Interviewer: What is the target, and where does the binder sit?

Designer: It is the glutamate uptake regulatory protein from Pseudomonadota. An 83-residue minibinder pairs with one of its strands and covers the neighbouring helix. All structures and binding outcomes here are computed, not measured.

Interviewer: The target sequence is MDQTDLKILRLLQKDATCSVADIAEQVNLSVTPCWRRIQKLKDDGVIAQHTVLLAPKALGLNLTVFVTIKTSQHNAKWTQSLVGAVTSLPNVVEFHRMAGDIDYLLKVVVEDMAAYDRFYRRLIETVDLLDVSASFSMEVIKSTTELPLNIA

The starting binder is RRRPPFVIDASAEGGSLDLRDDRLDPGTSLSLKEQRRPKNDLIRLSLELVTPAGTVDVTAESPELAEVLRQVQAAFDEAWAAL

Folding the sequences together gives this model.
Amino acid sequence: MDQTDLKILRLLQKDATCSVADIAEQVNLSVTPCWRRIQKLKDDGVIAQHTVLLAPKALGLNLTVFVTIKTSQHNAKWTQSLVGAVTSLPNVVEFHRMAGDIDYLLKVVVEDMAAYDRFYRRLIETVDLLDVSASFSMEVIKSTTELPLNIA
Amino acid sequence: RRRPPFVIDASAEGGSLDLRDDRLDPGTSLSLKEQRRPKNDLIRLSLELVTPAGTVDVTAESPELAEVLRQVQAAFDEAWAAL
């Protein structure tokens, strides 16, 4: 992967609706070799997927909650139960196993506090949890899907 | 009178939490934390707002979300008015 590929990826991470012709012009290539580079980046798995980002507020998802979970149970059966329960909940958009004082971290998007209350109650019906803490995202200062590219 | 930079409205459908200007001014910090333990049926909600005019620090507990929100809103409004 060379400097030309990095320029292509920078453009695509900002706006994937850019035409191949526009990208080619910006990286000083004709259309065909630019298209071939993009296809190779897809084939190699560097470009993982094409998708769109939705505005949560436009969908009435006005509350983002970072949920931390502590458990006294660490056996495989309990873990499989938690993973199954959490991955089936569409309001959970991120699910991480943590190292340190908390065991798991979830990013949950819901409509409001009542919807979060319903989410919590549904979760505890299927899994034994010790302590569930929630922190509410009040201001998004930075949120990006752009990854840093070979800055050495 | 200055209006608070943070609004909690227990009477809004589902309960609402908002920043008045969609951001916090410099010198202001906000912490809003909820804790639940499945073994007891209590919701604890803690709010701390630090501003140049002073600090609002309120906590409420109840088994009912609507009651927790109402108590935090009432305590917040009272503490803010005292600043």

How do we compare variants?

Designer: Against the reference, meaning the best design so far. Mutations are always in the binder, and residues numbered above 83 belong to the target.

Interviewer: Consider L19P with L42P. Strand residue L19 rests against E139, while loop residue L42 has no lasting contact. Does this raise, lower or preserve binding?

Designer: It sharply lowers predicted binding. P19 shifts to M138, and the binder's D41 loses its salt bridge to R121. Proline lacks a backbone NH and restricts the chain, so either mutation could distort the fold.

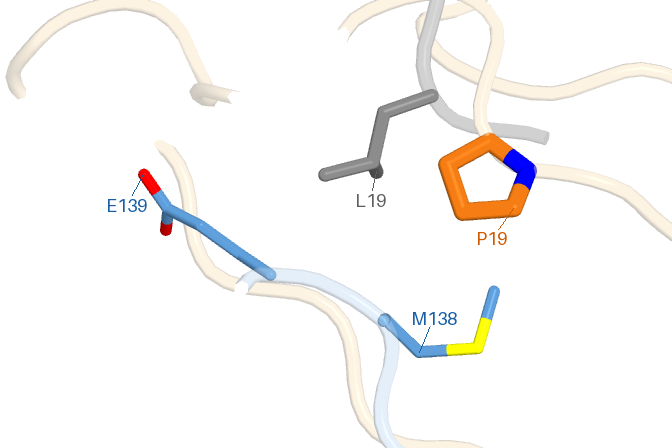
L19P near M138 and E139, with the old side chain gray, the new one orange and target residues blue. The close-ups each come from a single predicted structure, whose polar contacts are dashed; a bond that most other predictions lack is treated as absent in the text.

Interviewer: Loop residue R23 grazes E139. E34, on the pairing strand, touches Y116 and F136 and has a backbone hydrogen bond with A134. Would R23F with E34R be a stronger or weaker candidate?

Designer: Much weaker, the prediction suggests. The binder has no reliable placement, so contacts cannot tell us which mutation is responsible.

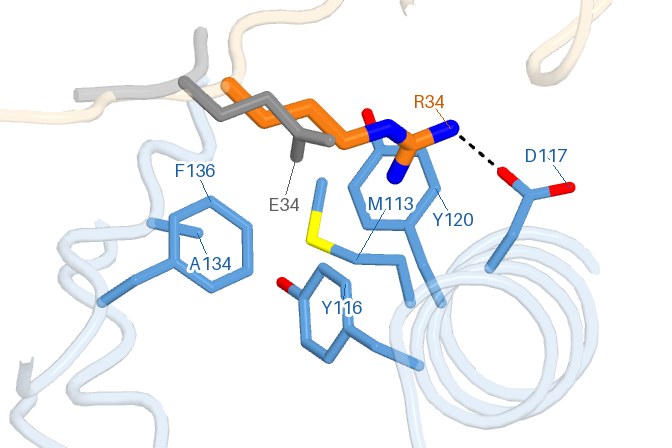
E34R with target residues including Y116, A134 and F136.

Interviewer: I'm deciding whether to order D18V with L45F, both on strands. D18 has no stable contact, and L45 brushes F136. Better or worse?

Designer: Worse; predicted binding drops. F45 lies against F136, and V18 just reaches M138. These added contacts don't explain the decline.

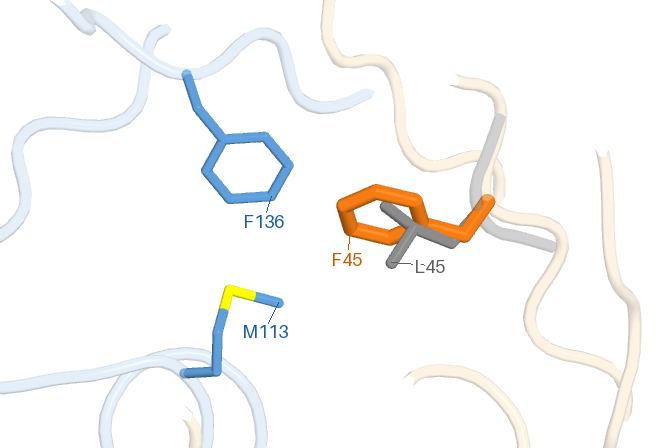
L45F beside target M113 and F136.

Interviewer: How do F6I and E34S alter the interaction? Strand residue F6 makes no steady contact, whereas E34 meets Y116, A134 and F136.

Designer: They leave it about level in the model, so the reference stays. S34 keeps the A134 backbone bond and F136 contact but loses Y116. The glutamate side chain therefore seems dispensable.

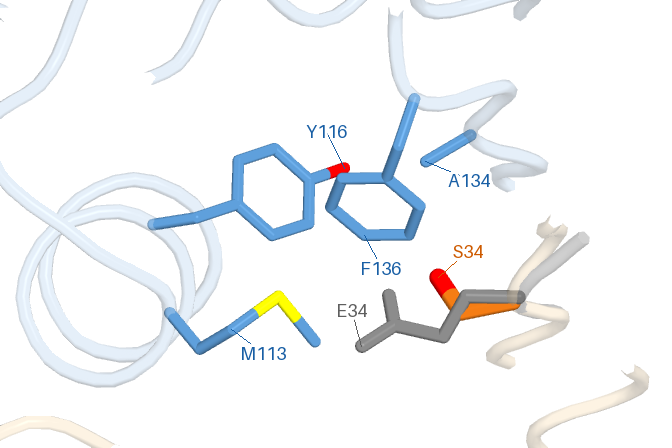
E34S with target M113, Y116, A134 and F136.

Interviewer: R23 skims E139, and Q35, on the pairing strand, hydrogen-bonds to D131. Would R23E with Q35K bind better or worse?

Designer: Better, by prediction, and both mutations enter the reference. K35 lies against D131, and the binder's L32 gains contact with M138. Lysine plausibly suits the acidic D131, while E23 sits near the like-charged E139, but neither mutation is tested alone.

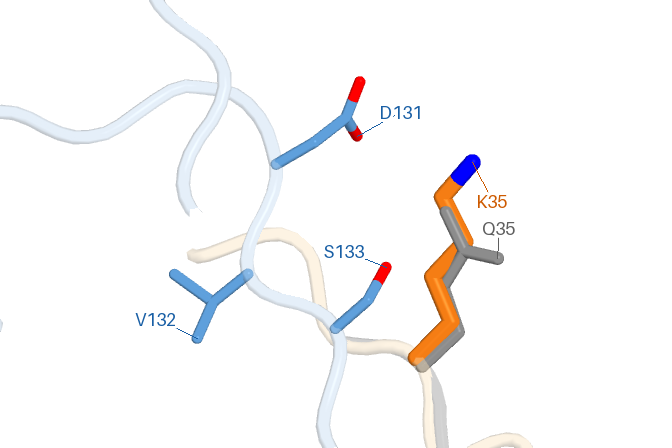
Q35K beside target D131, V132 and S133.

Interviewer: What happens with E23G and L45Y? E23 is near E139, and L45 now leans on M113.

Designer: Predicted binding deteriorates greatly. G23 makes no lasting contact, Y45 meets F136 instead, and backbone bonds from binder G15 to M113 and binder L32 to F136 vanish. Both variants with a ring at position 45 fare worse, suggesting crowding, though each carries another mutation.

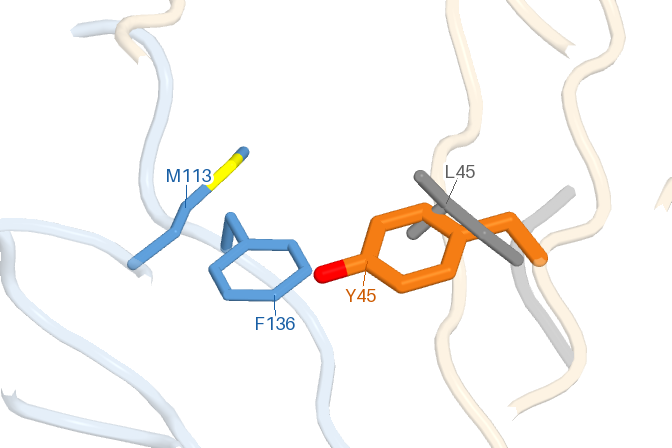
L45Y beside target M113 and F136.

Interviewer: Consider L32V with E34L on the pairing strand. L32 touches M113, F136 and M138, and E34 touches Y116 and F136. Their backbones bond to F136 and A134 respectively. Is binding raised, lowered or preserved?

Designer: Greatly lowered in the prediction, with no dependable binding geometry. Valine may be too short to span leucine's three partners, though E34L could also contribute.

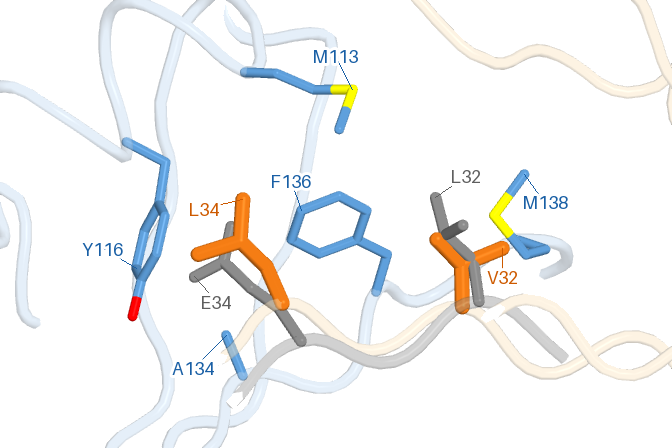
L32V and E34L with target M113, Y116, A134, F136 and M138.

Interviewer: The backbone of loop residue G14 bonds to A114. Strand residue R36 lies on Y120, salt-bridges D117 and bonds to the V132 backbone. Is G14R with R36Y a stronger or weaker candidate?

Designer: Far weaker, as modelled, and no convincing complex emerges. Tyrosine cannot replace the salt bridge, and losing glycine may strain the loop.

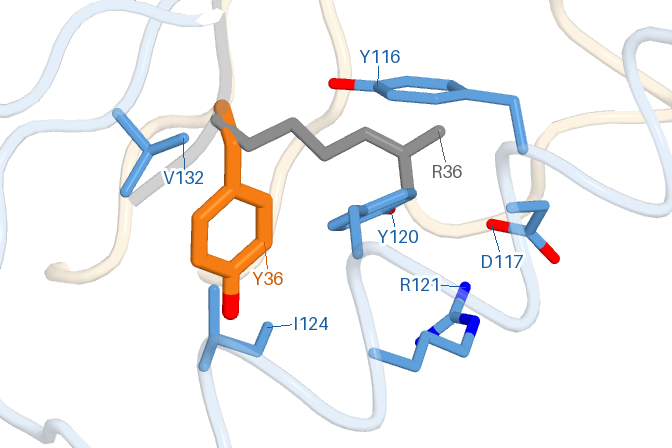
R36Y with target residues including D117, Y120, R121 and V132.

Interviewer: Should I order G15A with L17I? Loop residue G15 bonds to the M113 backbone, and strand residue L17 touches M138.

Designer: Predicted binding improves, and this becomes the reference. A15 keeps its bond and I17 reaches both M113 and M138, although G14 loses its bond to A114. Branched isoleucine may fit the two methionines well, and alanine may steady the loop.

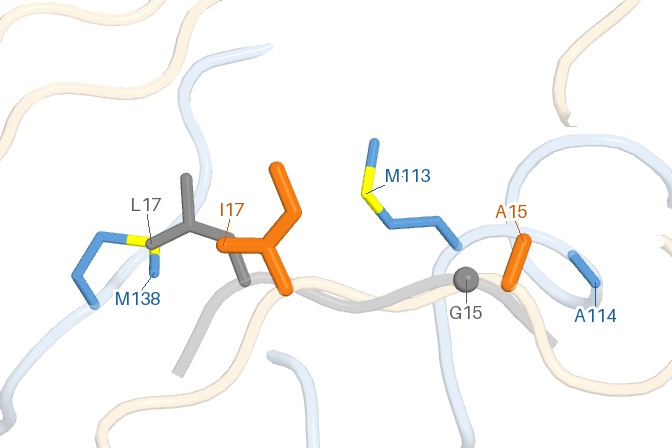
G15A and L17I with target M113, A114 and M138.

Interviewer: How do D22E and L30N alter the interaction? Loop residue D22 grazes target K57 and E139, and strand residue L30 rests on M138.

Designer: The modelled interaction is greatly diminished. N30 still meets M138, but E22 has no stable contact, and the A15–M113, I17–M138 and L19–E139 contacts go. A polar amide probably suits methionine poorly.

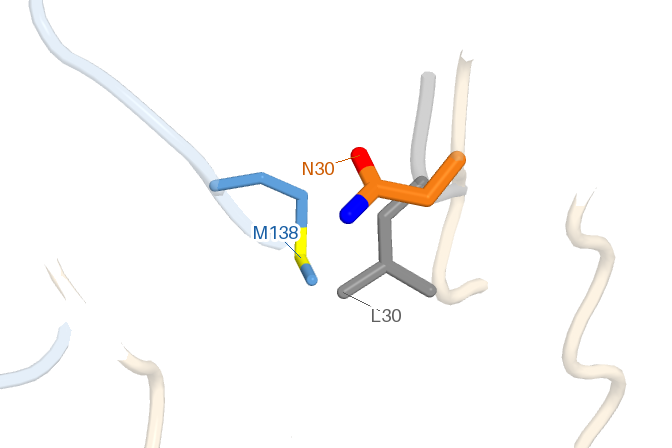
L30N beside target M138.

Interviewer: In the loops, E13 brushes D112 and A114, while R37 salt-bridges D131. Would E13L with R37M bind better or worse?

Designer: Worse than the reference, as computed. L13 keeps the same faint contacts, and M37 only skims Y120, L130 and D131. The missing charge pair is the likeliest cause.

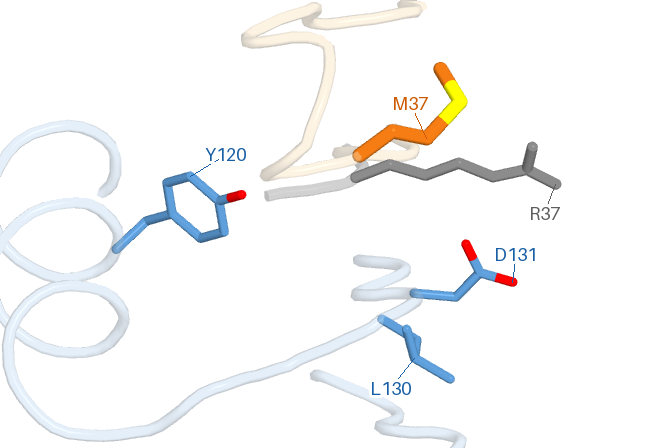
R37M with target Y120, L130 and D131.

Interviewer: What happens with I17L and E23D? I17 spans M113 and M138, and E23 just reaches E139.

Designer: Binding is expected to deteriorate. L17 keeps only M138, L32 loses M138, and D23 sits near the negative E139. That fits a preference for isoleucine at 17, though repulsion may contribute.

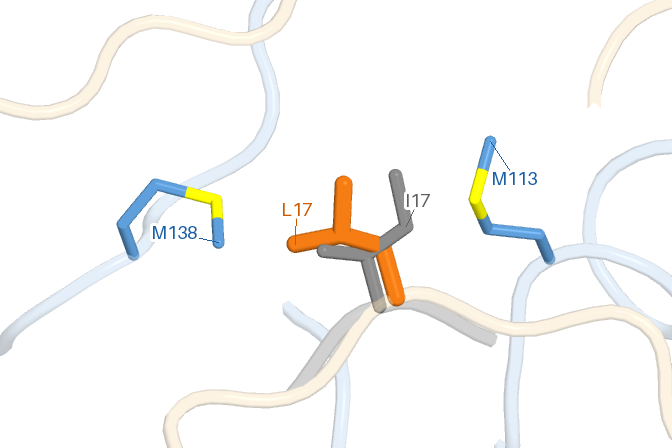
I17L beside target M113 and M138.

Interviewer: Consider K33D with L69Y. Strand residue K33 lightly touches A134, S135 and F136, and helix residue L69 sits on M113. Which way does binding go?

Designer: Steeply down, in the prediction. D33 gains a hydrogen bond to S135 and Y69 still meets M113, but A15 loses its bond to M113 and L32 its packing there. Tyrosine's bulk may disturb that cluster.

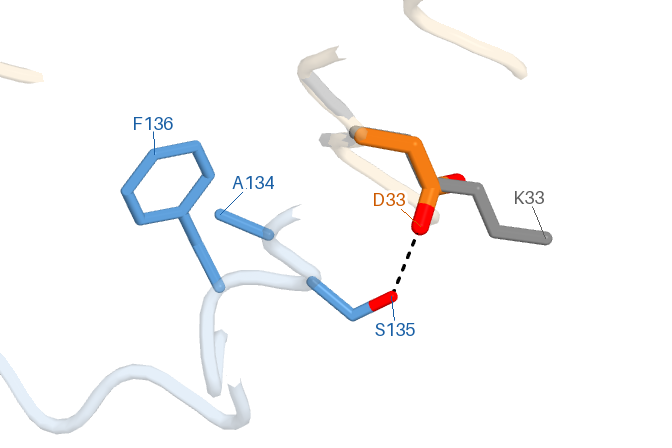
K33D with target A134, S135 and F136.

Interviewer: K35 lies against D131, while helix residue A75 has no regular target contact. Would K35T with A75R be stronger or weaker?

Designer: Weaker, the model suggests. T35 merely brushes V132 and S133, R75 adds no contact, and binder L24 loses its backbone bond to E139. Short, neutral threonine probably complements D131 less well than lysine.

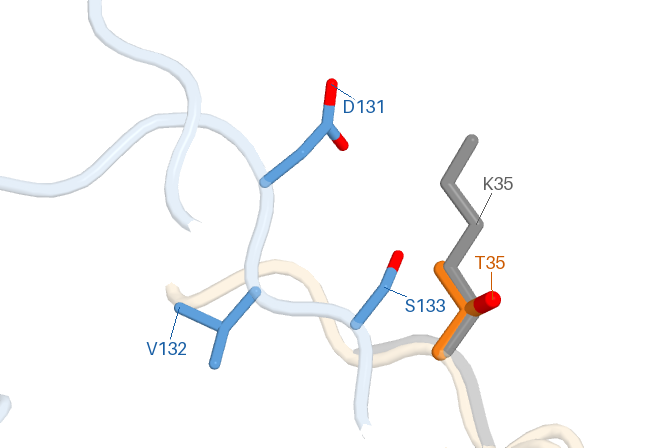
K35T beside target D131, V132 and S133.

Interviewer: I'm weighing an order for G14Y with L65K. G14 now grazes D112, and helix residue L65 covers M113 and A114. Better or worse?

Designer: Much worse for predicted binding. Y14 finds no steady partner. K65 salt-bridges D117 and K35 salt-bridges D131, yet the A15–M113, I17–M138 and L19–E139 contacts disappear. The new charge pairs apparently cannot offset the disrupted fit.

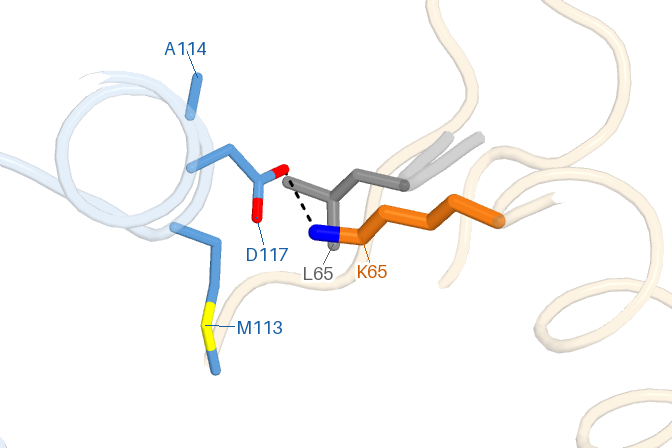
L65K with target M113, A114 and D117.

Interviewer: How do L30Q and E34N alter the interaction? L30 touches M138, while E34 meets F136 and the A134 backbone.

Designer: It is severely diminished in the prediction, and the binder's position is uncertain. Since serine is tolerated at 34 and the L30N variant also suffers, I suspect polarity at 30.

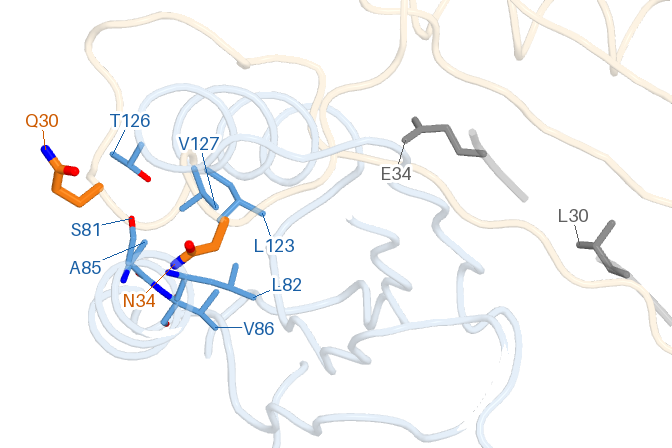
E34N and L30Q laid onto the earlier design's pose, with target residues including S81, L82, V86 and L123.

Interviewer: L32 contacts M113, F136 and M138, and K35 contacts D131. Would L32W with K35Y bind better or worse?

Designer: Far worse than the reference, as modelled. Y35 hydrogen-bonds to D131. W32 still touches F136 and M138 but loses M113 and the backbone bond to F136. Tryptophan may be too large for close strand pairing.

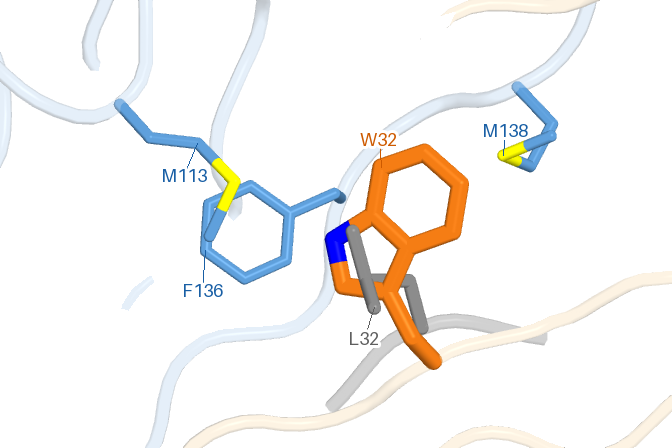
L32W with target M113, F136 and M138.

Interviewer: What happens with R36W and R37D? These arginines salt-bridge D117 and D131 respectively.

Designer: Predicted binding falls sharply, with no trustworthy arrangement of the complex. Removing both positive charges and putting an acid near D131 probably spoils the charge match.

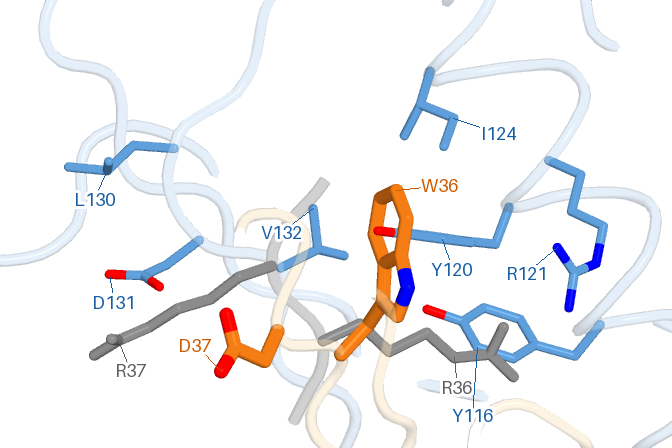
R36W and R37D laid onto the earlier design's pose, with target residues including Y120, R121 and D131.

Interviewer: Consider A15S with S16P. A15 bonds to the M113 backbone, and strand residue S16 brushes M113. Does this raise, lower or preserve binding?

Designer: It greatly lowers computed binding. P16 rests on M113, but S15 loses the bond, and L32 and L45 lose their packing there. Proline may bend the start of this strand.

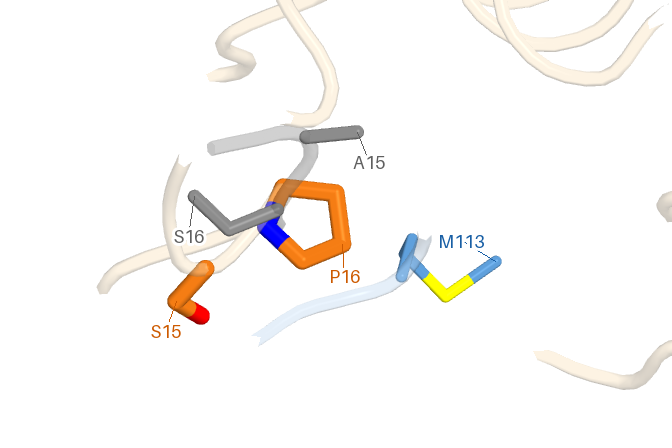
A15S and S16P near target M113, with the old binder laid onto the new pose.

Interviewer: Which design is best overall?

Designer: The one carrying G15A, L17I, R23E and Q35K. It is predicted to bind better than the start, with a confidently modelled interface. Its sequence is RRRPPFVIDASAEGASIDLRDDELDPGTSLSLKEKRRPKNDLIRLSLELVTPAGTVDVTAESPELAEVLRQVQAAFDEAWAAL

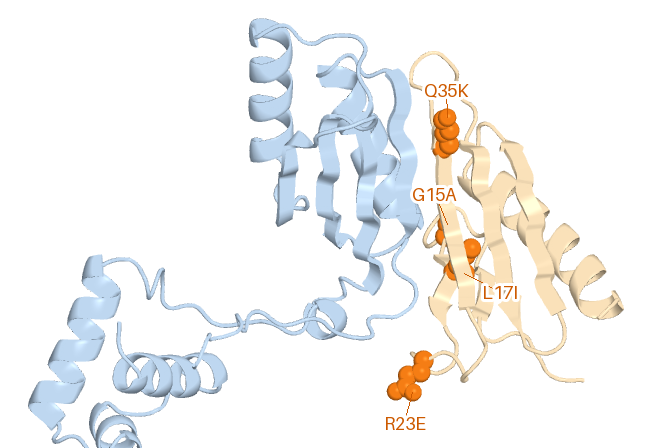
The whole final complex, with the target pale blue, the binder pale orange and side chains that differ from the start as orange spheres.

Interviewer: What does this target want from a binder?

Designer: The predictions favor a strand whose positions 32, 34 and 36 form backbone bonds with F136, A134 and V132. Beside it, they favor medium-sized aliphatic side chains around M113 and M138, supplied by the binder's I17, L30, L32, L45, L65 and L69, with small A15 bonding to the M113 backbone.

They also favor long, positive side chains facing the target's acids, with R36 at D117, and K35 and R37 at D131. At the edges, binder P38 covers I124 and L129, while L19 and L24 meet E139. Position 34 accepts glutamate or serine.

Mutations come in pairs here, so individual effects remain inferences. Still, the predictions argue against prolines in the contacting strands, polar residues at 30 or 65, aromatic rings at 32, 45 or 69, and replacing the arginines at 36 and 37. An added hydrogen bond or salt bridge is not expected to help when the surrounding packing and backbone bonds are lost.